Student: The target is a flavodoxin from Bacillota: MKILIVFVSSHGTTEKAAHILCDFLDGNVEIVDLNMNAHLDLTPYDGVIIGASIHGGLISRKEKKFISKNIDTLSTKKIGLFLCCMREGEEAVEQFEHAFPKELRDIALTSGLFGGEFIFSKMNMLEKMIVKKVSGETDDISKLDVGLIKEFARQFNAEILCDI

The starting nanobody, numbered sequentially along its chain, is: QVQLVESGGGLVQAGGSLRLSCAASGSIASDNTRGWYRQAPGKQRELVATISNTGIINYADSVKGRFTISRDNAKNTVYLQMNSLKPEDTAVYYCRHKQWQNGITSVYWGQGTQVTVSS

In silico complex, binder last:
Amino acid sequence: MKILIVFVSSHGTTEKAAHILCDFLDGNVEIVDLNMNAHLDLTPYDGVIIGASIHGGLISRKEKKFISKNIDTLSTKKIGLFLCCMREGEEAVEQFEHAFPKELRDIALTSGLFGGEFIFSKMNMLEKMIVKKVSGETDDISKLDVGLIKEFARQFNAEILCDI
Amino acid sequence: QVQLVESGGGLVQAGGSLRLSCAASGSIASDNTRGWYRQAPGKQRELVATISNTGIINYADSVKGRFTISRDNAKNTVYLQMNSLKPEDTAVYYCRHKQWQNGITSVYWGQGTQVTVSS
């Protein structure tokens, strides 16, 4: 069983979540940052997990492009989707629905909202100003929920095993 | 593509010793970390020990002072020397290989080797 985790991360939170998730997945995993690897052949993978983050209300155009380019192939794979964002409850669900098209959300075996982080040392001056103005935070904060990541992995592992 | 082969597991009496080996083959990147994880029946898989390509080592608290991880980069092999074994060390021991190459992180698991410590 071979699993691809693909993500775009500006400040490392989605990447951190991907590596934590990898520790709880059954099988061989490749973790790929779309910022560094724009062209992926999905043929070798039985499962694909797509991770995204929201910064300033914006999502990555590279991830949208990856999904739209590969949607037919992705529909043949075991799909997991996760979002890292600081919003909670209904707002987080709305951001999840904005990040991933309905077509992909409908075929996903497992979906997760893992929480987010503000890591100020990774931000440029404009980003720091926006985060401070919107959130009031000036120090690093992590609301990344390892328990939700473990549960996501448990669900994804269960669906993969059923097809072996 | 990396393949891992564990060996050295078996049955041993409490207080005894075993040495596990994890040989890696295939497309092995120089920037890597390899380690041992274990899973007892009915428990989640837990970290035992890791060693980086530069020799940075970490141990779980439960094995410190009893287990020693080492590596032979020329043979692409990582070893776990397990001394003063206890019944609670009984588990399937898995080798894990994590590497970084060309912007890709790849994680591979061995098939596991059974370690059984009798009282």

Tutor: All structures and binding effects here are computational predictions, not experimental measurements.

Student: How does the binder mutation I104→Y affect binding strength?

Tutor: Predicted binding strength decreases. In the binder's CDR3 loop, I104 rests against E30 and V32 on a target strand. The tyrosine mutant has no reliable docked position, so the cause is unclear.

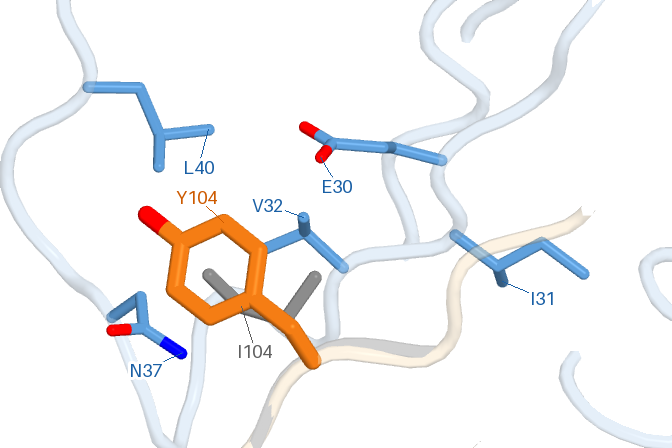
Binder I104→Y near target E30, V32 and N37, with the old side chain gray, the new one orange and target residues blue. The close-ups each come from a single predicted structure, whose polar contacts are dashed; the text goes by what most predictions agree on, which may be fewer bonds.

Student: Would you keep the V107→F mutant or drop it?

Tutor: Drop it; predicted binding suffers. V107 in CDR3 touches C22 on a target helix and pairs backbones with target V29. The mutant's placement is uncertain, but a phenyl ring may be too bulky where the backbones come so close.

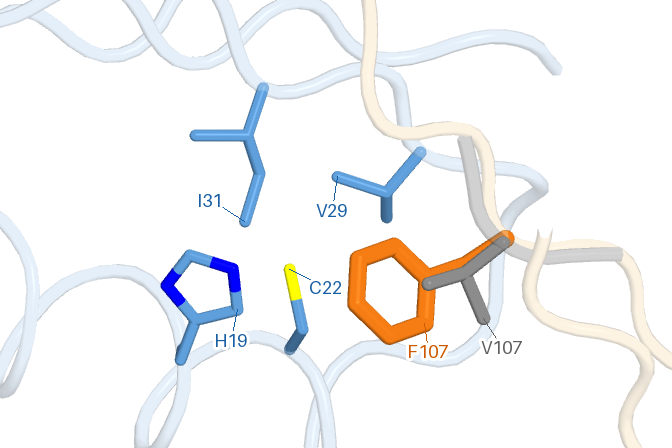
Binder V107→F near target H19, C22, V29 and I31.

Student: Would R34→M bind more weakly than the parent sequence, or more strongly?

Tutor: Probably neither; the predictions are roughly equal. Neither side chain at this CDR1 position keeps contact with the target, which may be why the charge is dispensable. R34 stays.

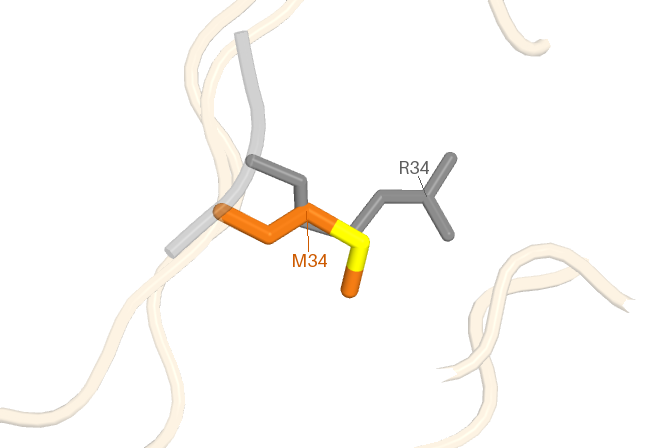
Binder R34→M, with no target residue close enough to draw.

Student: What is the expected affinity change for T105→N?

Tutor: A decrease. T105 in CDR3 lies against target H19 and I31 and hydrogen-bonds to I31, backbone to backbone. Asparagine leaves the docking unresolved. It lacks threonine's methyl group and branching next to the backbone, which plausibly support both the packing and a strand-like shape.

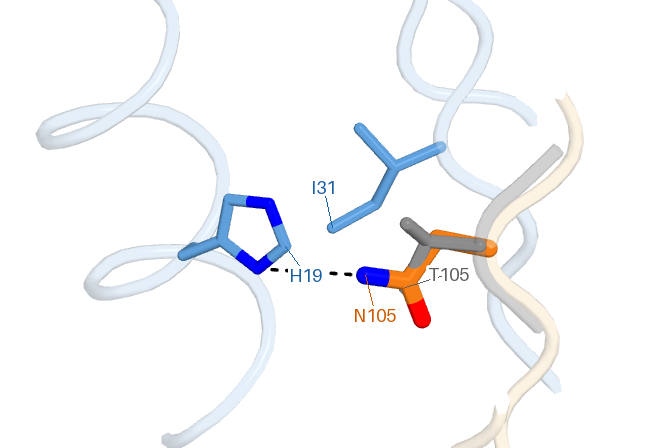
Binder T105→N near target H19 and I31.

Student: I'm deciding whether to order R96→F. Does it bind better or worse than the parent sequence?

Tutor: Neither; it's predicted to be about the same. At the base of CDR3, R96 forms a salt bridge with D23 on the target helix. Phenylalanine only leans on D23, but binder Y37 now touches and hydrogen-bonds to that aspartate, and binder Q44 bonds to the backbone of target K150. These gains may offset the lost charge pair. R96 stays.

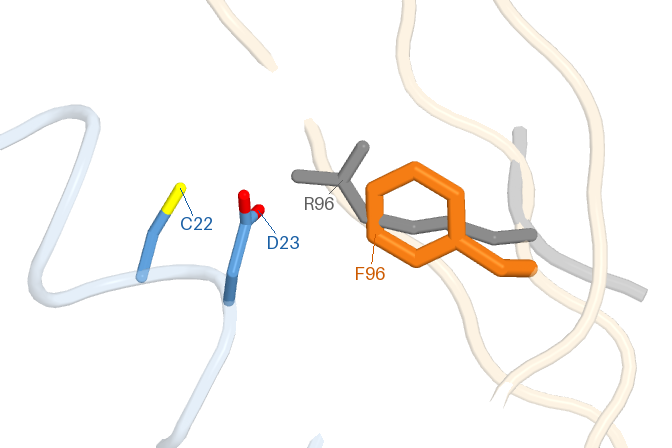
Binder R96→F near target C22 and D23.

Student: Does T105→Y retain less affinity than the parent sequence?

Tutor: Yes, it's predicted to retain less. No dependable complex emerges to replace threonine's fit against target H19 and I31. Tyrosine also offers a hydroxyl, but on a long aromatic side chain, so shape probably matters here.

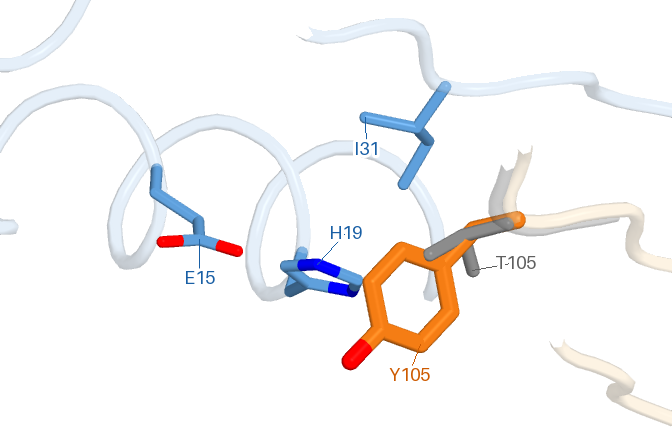
Binder T105→Y near target E15, H19 and I31.

Student: What does S106→T do to binding strength?

Tutor: Computed binding strength decreases. S106 in CDR3 only grazes target V29 and E30, yet an added methyl leaves the binding mode uncertain. Such light contacts don't explain the loss.

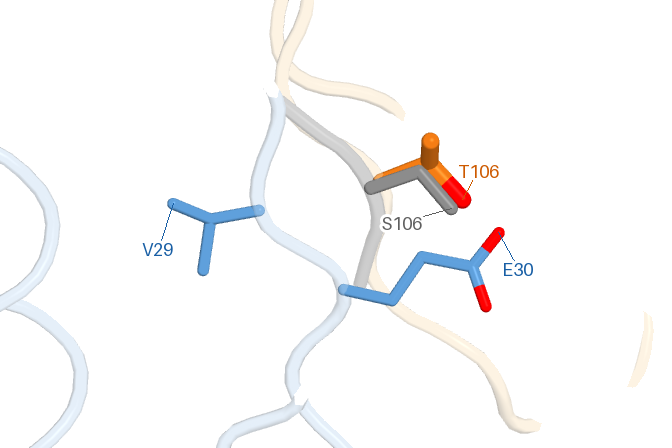
Binder S106→T near target V29 and E30.

Student: And S106→N: keep it or drop it?

Tutor: Drop it; modelled binding suffers, again without a trustworthy placement beside target V29 and E30. Both replacements are larger than serine, so space may be limited between the neighbouring backbone pairings.

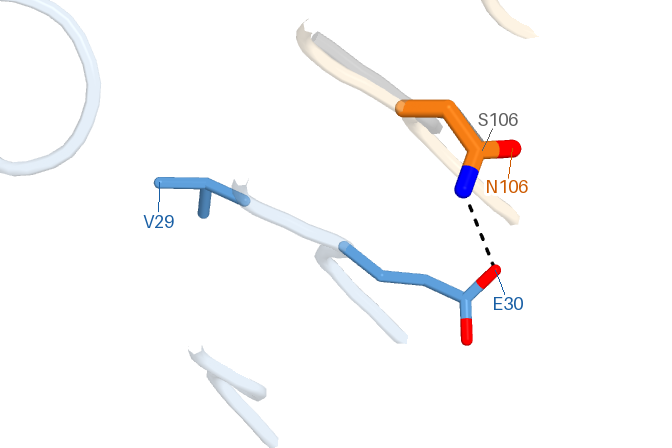
Binder S106→N near target V29 and E30.

Student: Is K98→N weaker or stronger than the parent sequence?

Tutor: Most likely neither; they're predicted to be roughly equal. K98 in CDR3 just brushes target H19, and the shorter asparagine makes no lasting contact, so little seems lost. Binder R45, in the framework, gains a hydrogen bond to the backbone of target L25 without a net benefit. K98 stays.

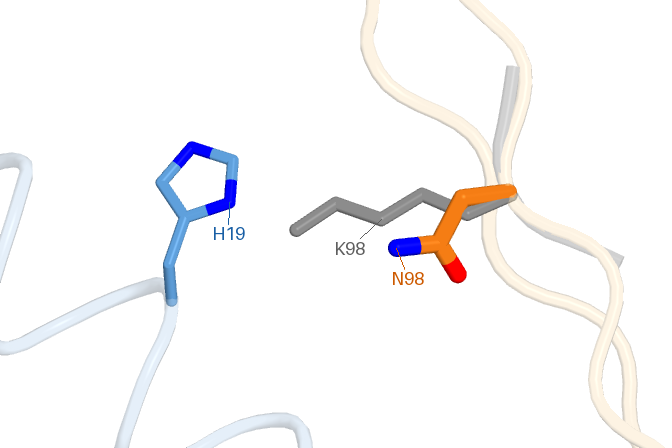
Binder K98→N near target H19.

Student: What affinity change is expected for W100→R?

Tutor: A large increase. W100 in CDR3 has no stable contact with the target, whereas arginine forms a salt bridge with target E15. Binder I104 also settles against target N37. A long, positive side chain reaching an acidic partner is the likely reason. This mutant becomes the parent sequence.

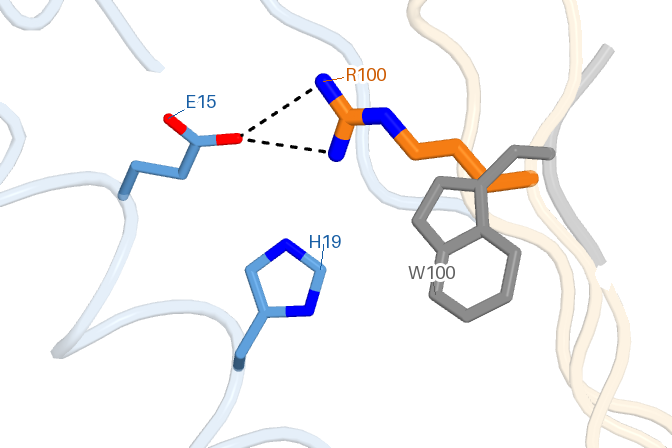
Binder W100→R near target E15 and H19.

Student: If I order K98→L, should I expect better or worse binding?

Tutor: Neither; the prediction is about the same. In this parent sequence, K98 hydrogen-bonds to target H19, which leucine's side chain cannot do. Binder I104 also loses its packing on target N37, and binder T105 its packing on H19. Perhaps in compensation, binder Y37 meets target D23 and binder Q44 bonds to the target's K150 backbone. The mutation isn't kept.

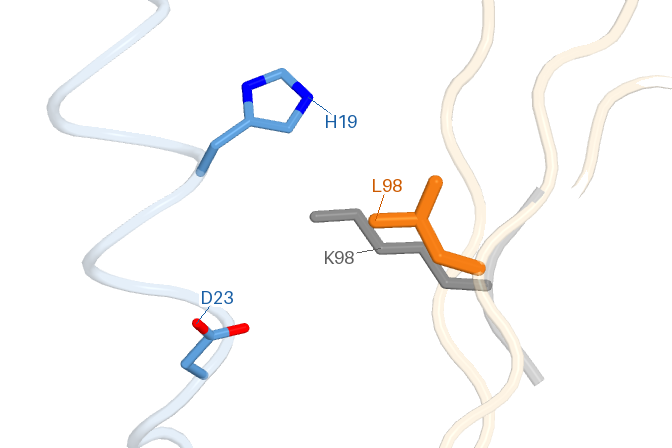
Binder K98→L near target H19 and D23.

Student: Does I104→W retain less affinity than the parent sequence?

Tutor: Yes, far less in the prediction. Isoleucine sits against target V32 and N37. Tryptophan keeps both, reaches target L4, E30 and L40, and hydrogen-bonds to N37. The contacts don't account for the drop, and they show that touching more of the target needn't help.

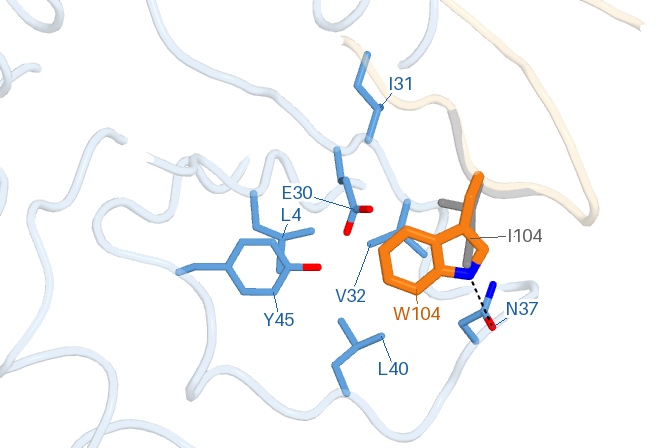
Binder I104→W near target L4, E30, V32, N37 and L40.

Student: What is the impact of N102→P?

Tutor: Predicted binding strength increases. N102 in CDR3 only skims N37 in a target loop, while proline's backbone accepts a hydrogen bond from it. Next door, binder G103 gains backbone hydrogen bonds to N37 and to the backbone of target D33. Proline restricts the chain and may hold this turn in a shape suited to pairing. The parent sequence now carries R100 and P102.

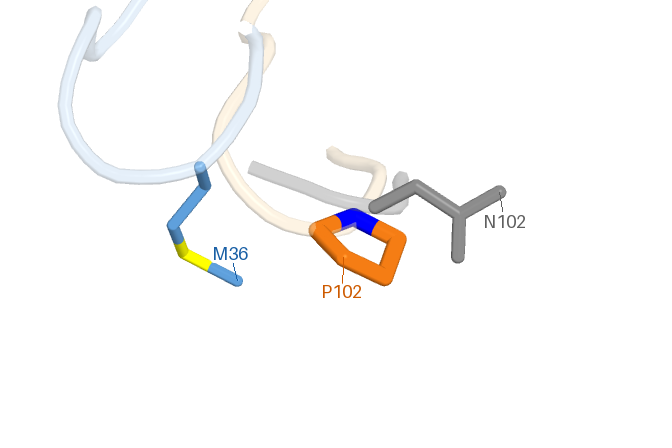
Binder N102→P near target M36.

Student: Would you keep or drop G103→W?

Tutor: Drop it; predicted binding suffers badly. Tryptophan lies against target M36 and N37, but glycine's backbone bonds to D33 and N37 disappear, as does binder I104's packing on N37. Having no side chain, glycine probably allows a bend or close approach that tryptophan cannot.

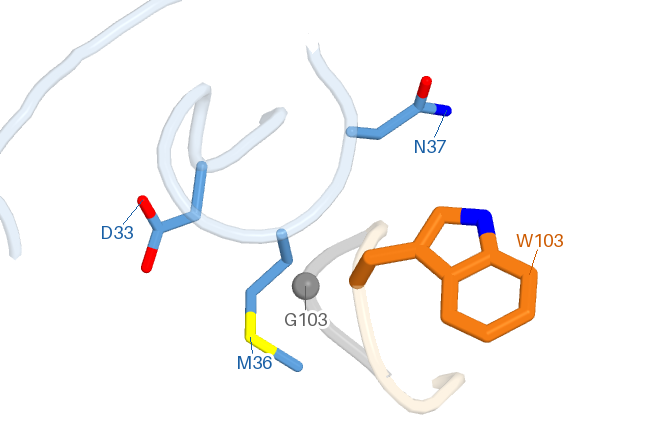
Binder G103→W near target D33, M36 and N37.

Student: On this parent sequence, would I104→W bind more weakly or more strongly?

Tutor: Probably neither; the predictions are roughly equal. Tryptophan preserves isoleucine's packing on target E30, V32 and N37, adds L40 and hydrogen-bonds to E30, while binder S106 loses its own bond to E30. The same mutation was costly before P102 arrived, so its effect seems to depend on the surrounding loop. I104 stays.

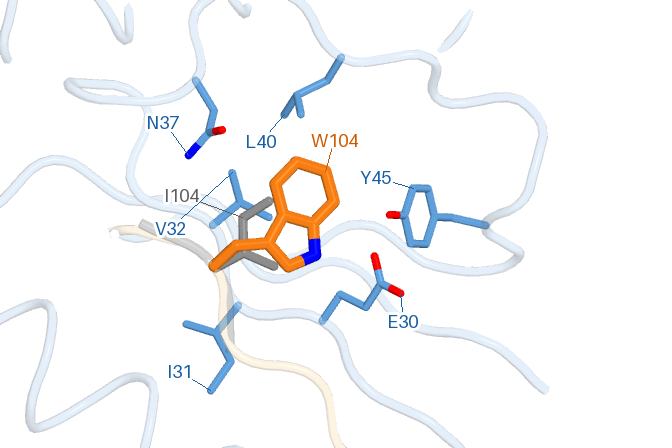
Binder I104→W near target E30, V32, N37 and L40.

Student: What is the expected affinity change for K98→Q?

Tutor: An increase. Lysine here is only in glancing contact with target H19, glutamine has no persistent partner, and binder W109 loses a hydrogen bond to the target's G27 backbone. The contacts don't explain the gain. Nor is losing the charge an obvious answer, since asparagine and leucine changed little on earlier parent sequences. Q98 is carried forward.

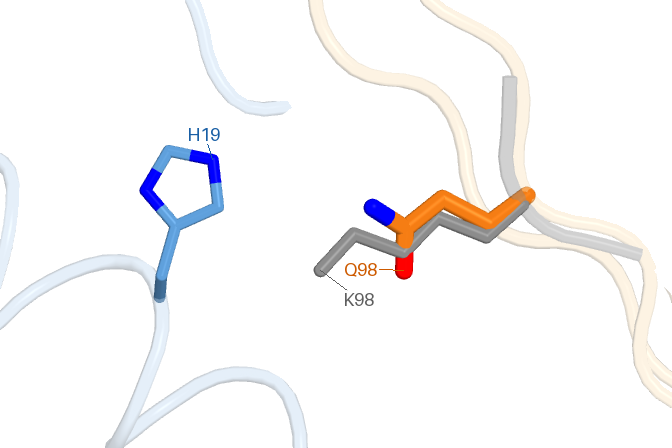
Binder K98→Q near target H19.

Student: Suppose I order T105→L. Is it better or worse than the parent sequence?

Tutor: Worse; predicted binding drops. Leucine keeps the packing on target H19 and I31 and the backbone pairing with I31, but loses threonine's hydrogen bond to H19. Binder Y108 gains a bond to target E30, while binder I104 stops packing on it. Taken with asparagine and tyrosine, this suggests the site prefers threonine's combination of compact branching and a hydroxyl.

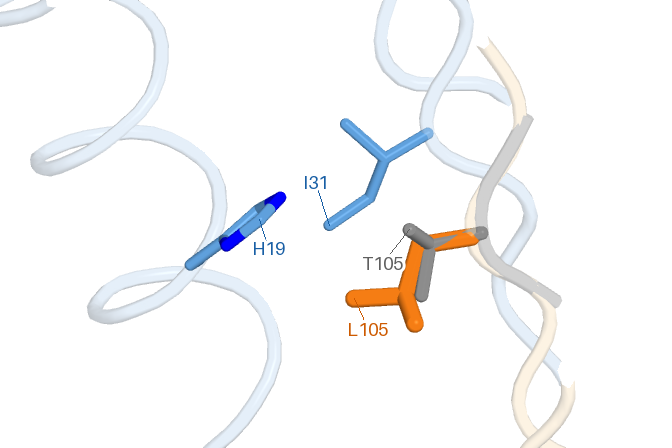
Binder T105→L near target H19 and I31.

Student: Which design is best overall?

Tutor: The one with W100→R, N102→P and K98→Q, predicted to bind far better than the start, with a confidently modelled interface: QVQLVESGGGLVQAGGSLRLSCAASGSIASDNTRGWYRQAPGKQRELVATISNTGIINYADSVKGRFTISRDNAKNTVYLQMNSLKPEDTAVYYCRHQQRQPGITSVYWGQGTQVTVSS

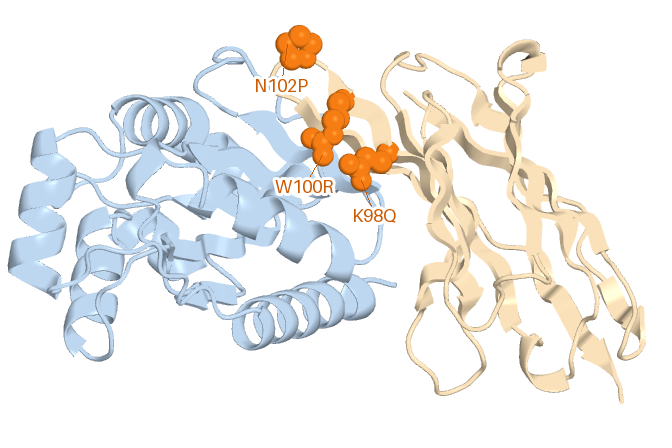
The whole final complex, with the target pale blue, the binder pale orange and side chains that differ from the start as orange spheres.

Student: What does this target want from a binder?

Tutor: The predictions favor a CDR3 that runs along the target strand from N28 to D33, with binder G103, T105 and V107 pairing backbones with target D33, I31 and V29. They favor proline at 102 and glycine at 103 beside target N37, isoleucine at 104 over V32, threonine at 105 for H19, a small serine at 106 for E30, and a compact valine at 107 against C22. Binder Y108 and framework W109 cover target N28 and G27.

Around that core, the predictions favor arginine at binder position 100, although its salt bridge to target E15 is not among the final model's contacts, and glutamine at 98, for unclear reasons. Binder R96 pairs with target D23 but appears replaceable.

What they suggest avoiding is extra bulk from binder positions 103 to 107. Every larger side chain tried there lowers predicted binding, except tryptophan at 104 once P102 is present, and that only breaks even.